Side-chain replacements in a minibinder against an Acetivibrio PPC domain-containing protein

The target is a PPC domain-containing protein from Acetivibrio.

Target sequence: MKRYITIKGDIIFKEYNSESWELIIAIYPEDVVPFYMELQLLASELSESFTVSSLNSSLGAIITFKGDGEESRIKLVNKKYKLELNNNDFGVVSMFLLKYYQDSYAPVSHIHIGLAKDDSIKGNGELTILASASAEPISGKEAKRILGID

Starting binder: MTDKELEELVDEYAEEIISGLTPEKLGFIDGVAKRVAEEGIVDNAKDFRFEVAYEEAVAGIELYDLTKKQKKALKKKLKKQVKKLLKKFDEEQ

The two are predicted to dock like this:
């Protein structure tokens, strides 16, 4: 079963130069429950994937579970970033969301997940899950400033 | 290492991991499991809740530098400890 959610946050693909990039999924407090739920359905094999869309972006992310033994991967298909997360990286995201909830959605924080890629994406980079306490959209400049990237 | 030393290590690490599943986190997991059951995706909210809580505990194992034998023993201990924790959580509601 393929599932779909729309977040209030953002999906941003940032190129820092010709050889590096970052895919950012910015999560607002109201996004945590639906996002966490979809992660757990996927990890339990009750869904095949879930697609994340944003009210603030034309980009999408398709999240799938890869299991043990291989590195997490990304590829670009029709403006959607397909993410295949291994078991360890899934656990990191899951624990991060619970921590964010437990801390009453503060302070602003993030995690980085290294991704292998194919030739659909030039350069190397990572997935960032950015936890935001703001209901306002995060611009690319603001996300870069928060993450300490110029 | 002896069987006794393995058991003591596993008991110590299981307790640390279980302490990280606070009542706030369990309440969140419980709420998610209820929503999944309300959507008809699972028949039993508490069975799904256990699965989620157990996997969160197992994710905590990777914070330690453990052998395969130690991880296997710790998973077995965590399965029992998560069951006890959720029973206690239900009794305190």

Every structure here, and every rise, fall or lack of change in binding, is computed rather than measured.

1. I29F with E39I seems to diminish predicted affinity sharply. In the starting binder, I29 rests against target L98 and E39 forms a salt bridge with target R3. Isoleucine cannot keep that charge pair, and phenylalanine may crowd L98, but the candidate has no reliable placement, so neither explanation can be checked. Both replacements are dropped.

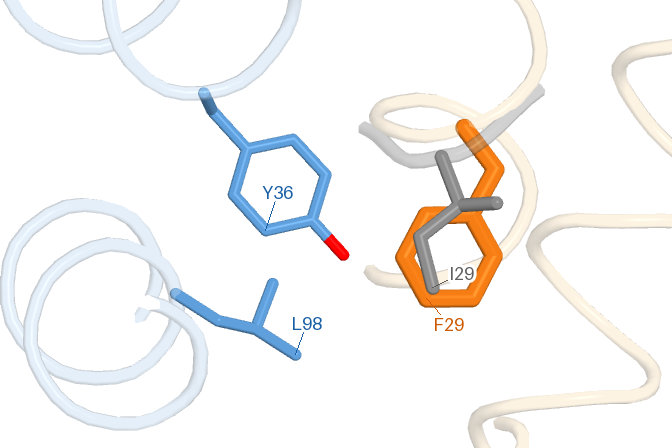
I29F near target Y36 and L98, with the old side chain gray, the new one orange and target residues blue. The close-ups each come from a single predicted structure, whose polar contacts are dashed; the description keeps to bonds found in a majority of the models.

2. With K25Q and F48V, the modelled complex seems much more loosely bound. Binder Q25 keeps the lysine's packing against target L98 and Q102 and adds a hydrogen bond to Q102. V48 loses the phenylalanine's hold on target Q40 and L46, plausibly the costlier change, although binder V42 now reaches L46. The start remains the best design so far.

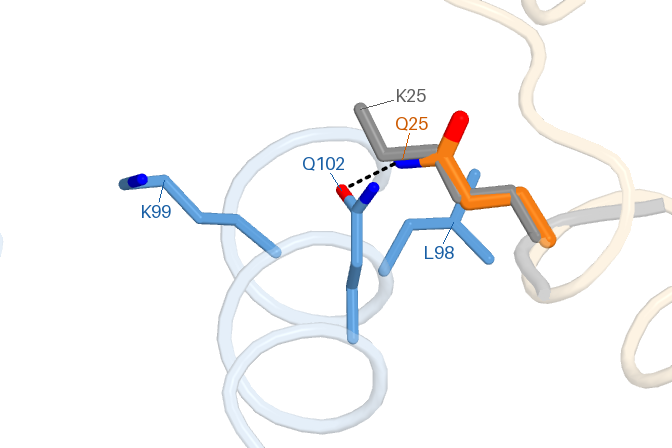
K25Q beside target L98, K99 and Q102.

3. Predicted affinity after I29M and E56V stands far below that of the start, which is retained. Binder E56 hydrogen-bonds to target Y36 and S94 and, like I29, lies against target L98. Valine cannot supply those bonds, but the candidate's position is uncertain and the methionine may share the blame.

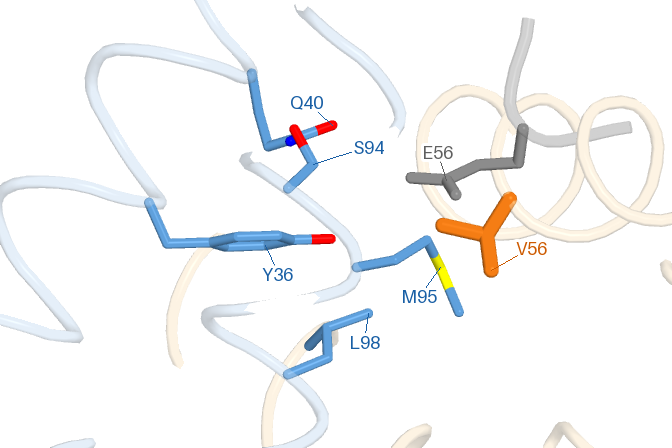
E56V among target Y36, Q40, S94, M95 and L98.

4. Note on K25Y: computed binding goes down steeply. The binder's lysine lies along target L98 and Q102, whereas the tyrosine candidate finds no dependable binding mode and is set aside. A rigid ring may fit poorly where a slender, flexible chain sits.

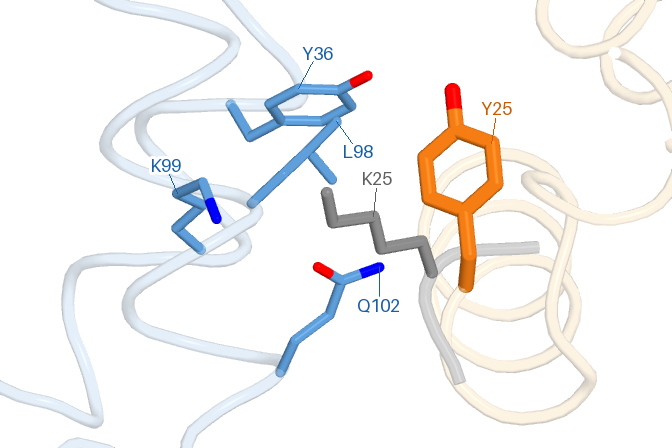
K25Y with target Y36, L98, K99 and Q102.

5. The candidate with K25E and G60Y, modelled in complex with the target, is seemingly a stronger binder. Binder E25 preserves the packing against target L98 and Q102, while Y60 settles against target M95, which glycine only grazes. Either the charge reversal or the added nonpolar contact could help. Both replacements are carried forward.

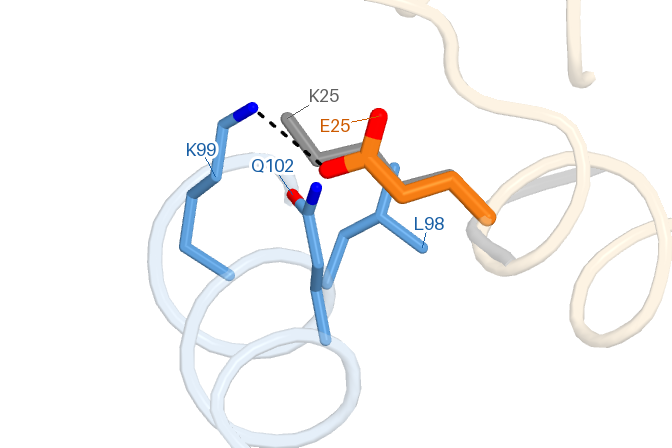
K25E next to target L98, K99 and Q102.

6. Carrying V32F and E56M, the binder is predicted to bind far worse than the best design so far. Binder V32 nestles against target Y36 and M37, where phenylalanine may be too large, and methionine cannot reproduce E56's hydrogen bonds to target Y36 and S94. No trustworthy arrangement emerges to separate these effects, and neither replacement is kept.

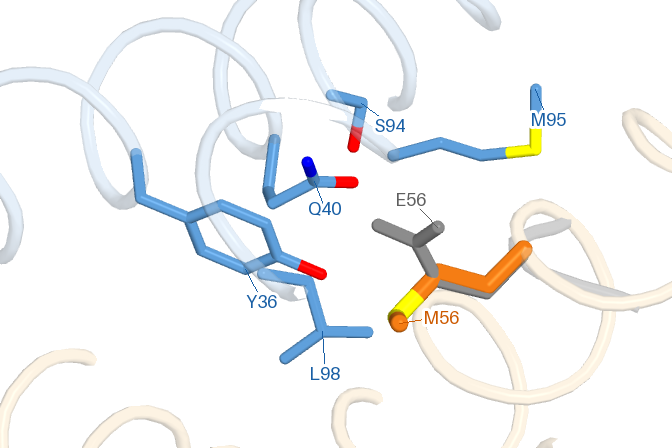
E56M, overlaid on the earlier design's pose, near target Y36, S94 and L98.

7. E24D with E39Y seems to diminish computed affinity greatly, and the pair is rejected. Beforehand, binder E24 leans on target Y101 and E39 pairs with target R3; afterwards, the binder cannot be placed with confidence. As in candidate 1, losing the salt bridge is a possible cause, though a second replacement again clouds the reading.

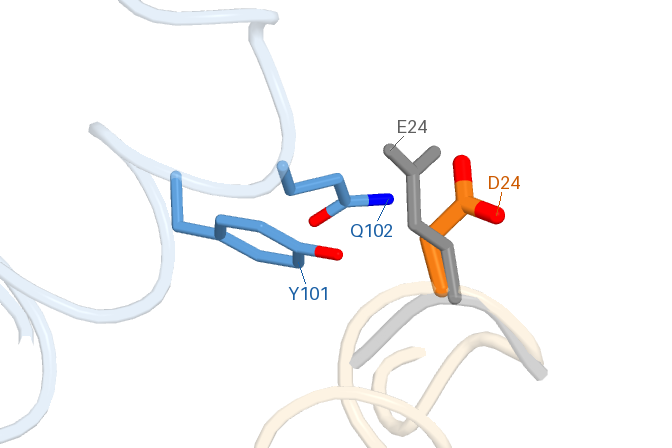
E24D, superimposed on the earlier design's pose, beside target Y101 and Q102.

8. With T22I and E56D, the predicted complex seems far more loosely bound. The binder's loop residue 22 loses its hydrogen bond to target Q102. D56 only brushes target M95 and L98 and no longer bonds to Y36 or S94, suggesting that reach matters as well as charge. The binder shifts, parting its E25 from target Q102 and its A59 from target G91. Both replacements are discarded.

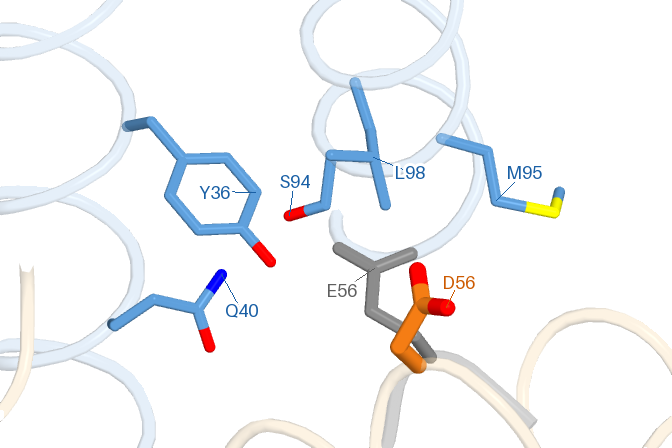
E56D among target Y36, Q40, S94, M95 and L98.

9. Predicted affinity after E25K stands below that of the best design so far. This reversal leaves binder Y60 in place and so isolates a benefit of E25, which stays. Both side chains lie against target L98 and Q102, and lysine even adds a hydrogen bond to Q102, so the contacts do not explain the result. Nearby target K99 may favor a negative neighbor.

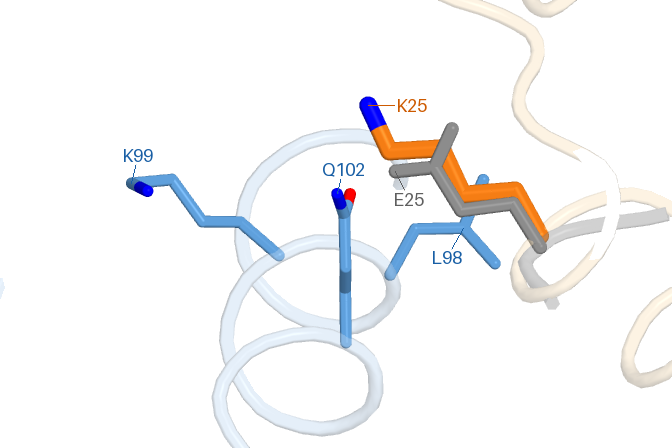
E25K beside target L98, K99 and Q102.

10. Note on E24D with E62L: predicted binding goes up. Binder D24 largely withdraws from target Y101, and L62 meets target N88 just as glutamate does, so the contacts offer no clear reason for the gain. Both replacements are carried forward. Because E24D is accommodated here, E39Y becomes the likelier source of the loss in candidate 7.

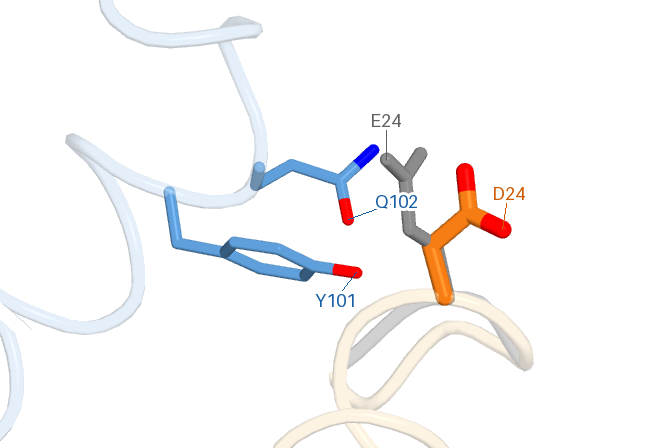
E24D near target Y101 and Q102.

11. The candidate with L21Y and E56S, modelled with the target, is seemingly a much weaker binder and is not kept. Its placement is unresolved. Serine is probably too short to bridge target Y36 and S94 as binder E56 does. Binder L21 has no lasting target contact, but a tyrosine there could disturb its own loop.

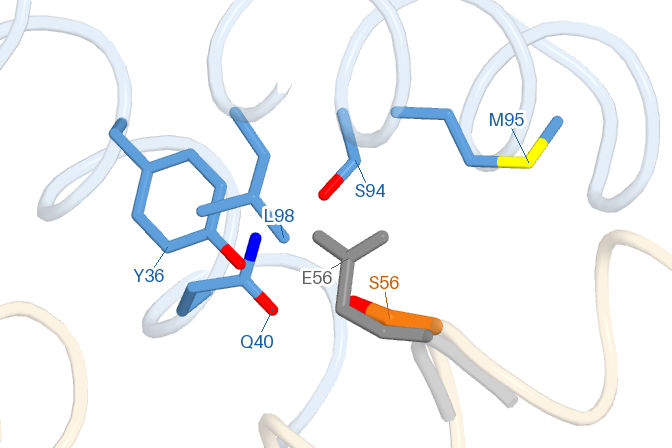
E56S, overlaid on the earlier design's pose, with target Y36, S94 and L98.

12. Carrying E55R, the binder is expected to bind better than the best design so far. The glutamate makes no consistent target contact, whereas arginine hydrogen-bonds to target Q40, including its backbone, and to S44, and rests against A43. Its length and hydrogen-bond donors probably explain the gain. Elsewhere, binder D24 gains a salt bridge with target K144, and binder F48 meets target S44. R55 is carried forward.

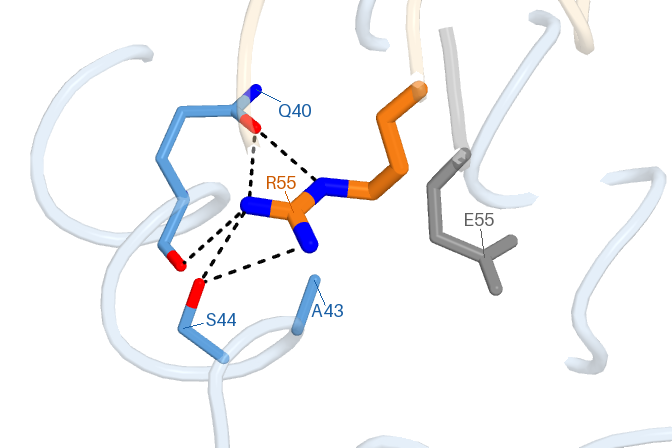
E55R with target Q40, A43 and S44.

13. F28P with F48W seems to diminish predicted affinity severely. Binder F28 fills a largely nonpolar patch of target V32, V33, Y36, L98, Y101 and L147. Proline removes the aromatic ring and may distort the second helix. The binder repositions, with P28 against target L46 and W48 against target V33, Y36 and M37, while binder T22, D24 and E25 lose contacts. Neither replacement is kept.

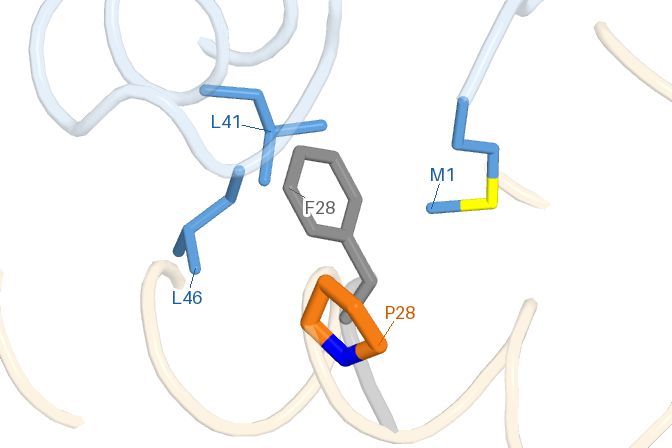
F28P, with the old binder laid onto the new pose, near target M1, L41 and L46.

14. With T22H and G31F, the modelled complex seems about as tightly bound. Binder F31 reaches target V33, where glycine only skims target L147 and I149, but H22 gives up the hydrogen bond to target Q102. Binder D24, F28 and R35 also lose contact with target K144, L147 and M37, respectively. Gains and losses may cancel, and the best design so far stands.

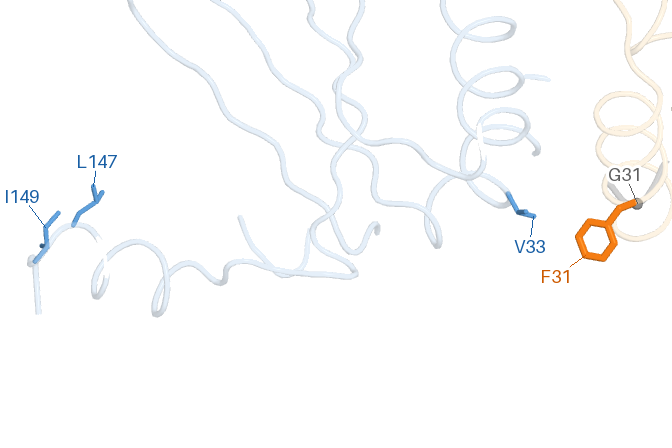
G31F near target V33, L147 and I149.

15. Predicted affinity after D24V and F28L stands roughly level with that of the best design so far. Binder V24 trades the salt bridge with target K144 for packing against Y101 and Q102. Binder L28 holds target V33, Y36, L98 and Y101 but releases V32 and L147. Binder I29 gains target Y36, while binder F48 loses target L41. Leucine apparently covers enough of the patch, but the pair is not adopted.

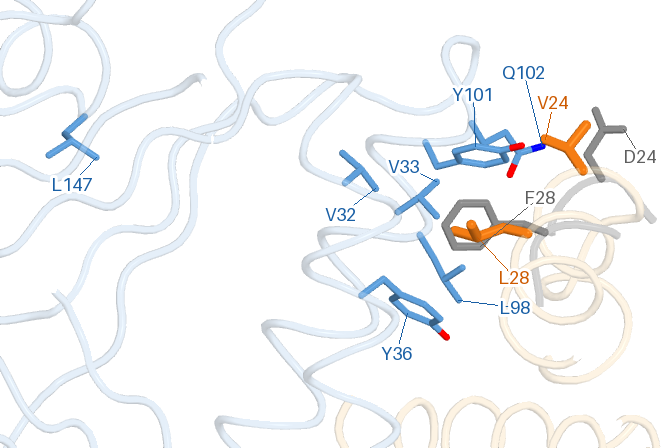
F28L and D24V among target V33, Y36, L98, Y101 and Q102.

The best design overall is candidate 12, which carries E24D, K25E, E55R, G60Y and E62L. It is predicted to bind far better than the start, with a confidently modelled interface.

Final binder: MTDKELEELVDEYAEEIISGLTPDELGFIDGVAKRVAEEGIVDNAKDFRFEVAYREAVAYILLYDLTKKQKKALKKKLKKQVKKLLKKFDEEQ

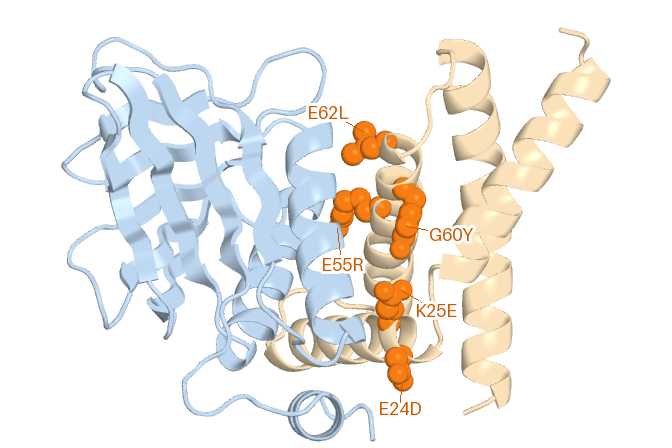
The whole final complex, with the target pale blue, the binder pale orange and side chains that differ from the start as orange spheres.

The predictions favor a nonpolar center, with binder F28, V32, V36, I41, F48 and V52 covering the target surface around V33, Y36, M37, L41, L46 and L98. Position 28 suits a sizable hydrophobic side chain, with leucine tolerated alongside V24. Among polar residues, they favor glutamate at 56 for target Y36 and S94, glutamate at 39 for target R3, arginine at 55 for target Q40 and S44, and glutamate at 25 beside target L98 and Q102. Only the preferences at 25 and 55 rest on single replacements; binder Y60, D24 and L62 are favored as members of pairs.

The predictions argue against tyrosine at binder position 25 and, less strongly, lysine. On the less certain evidence of paired replacements, they also argue against shorter or nonpolar residues at 56, removing the acid at 39, proline at 28, phenylalanine at 29 or 32, and valine or tryptophan at 48.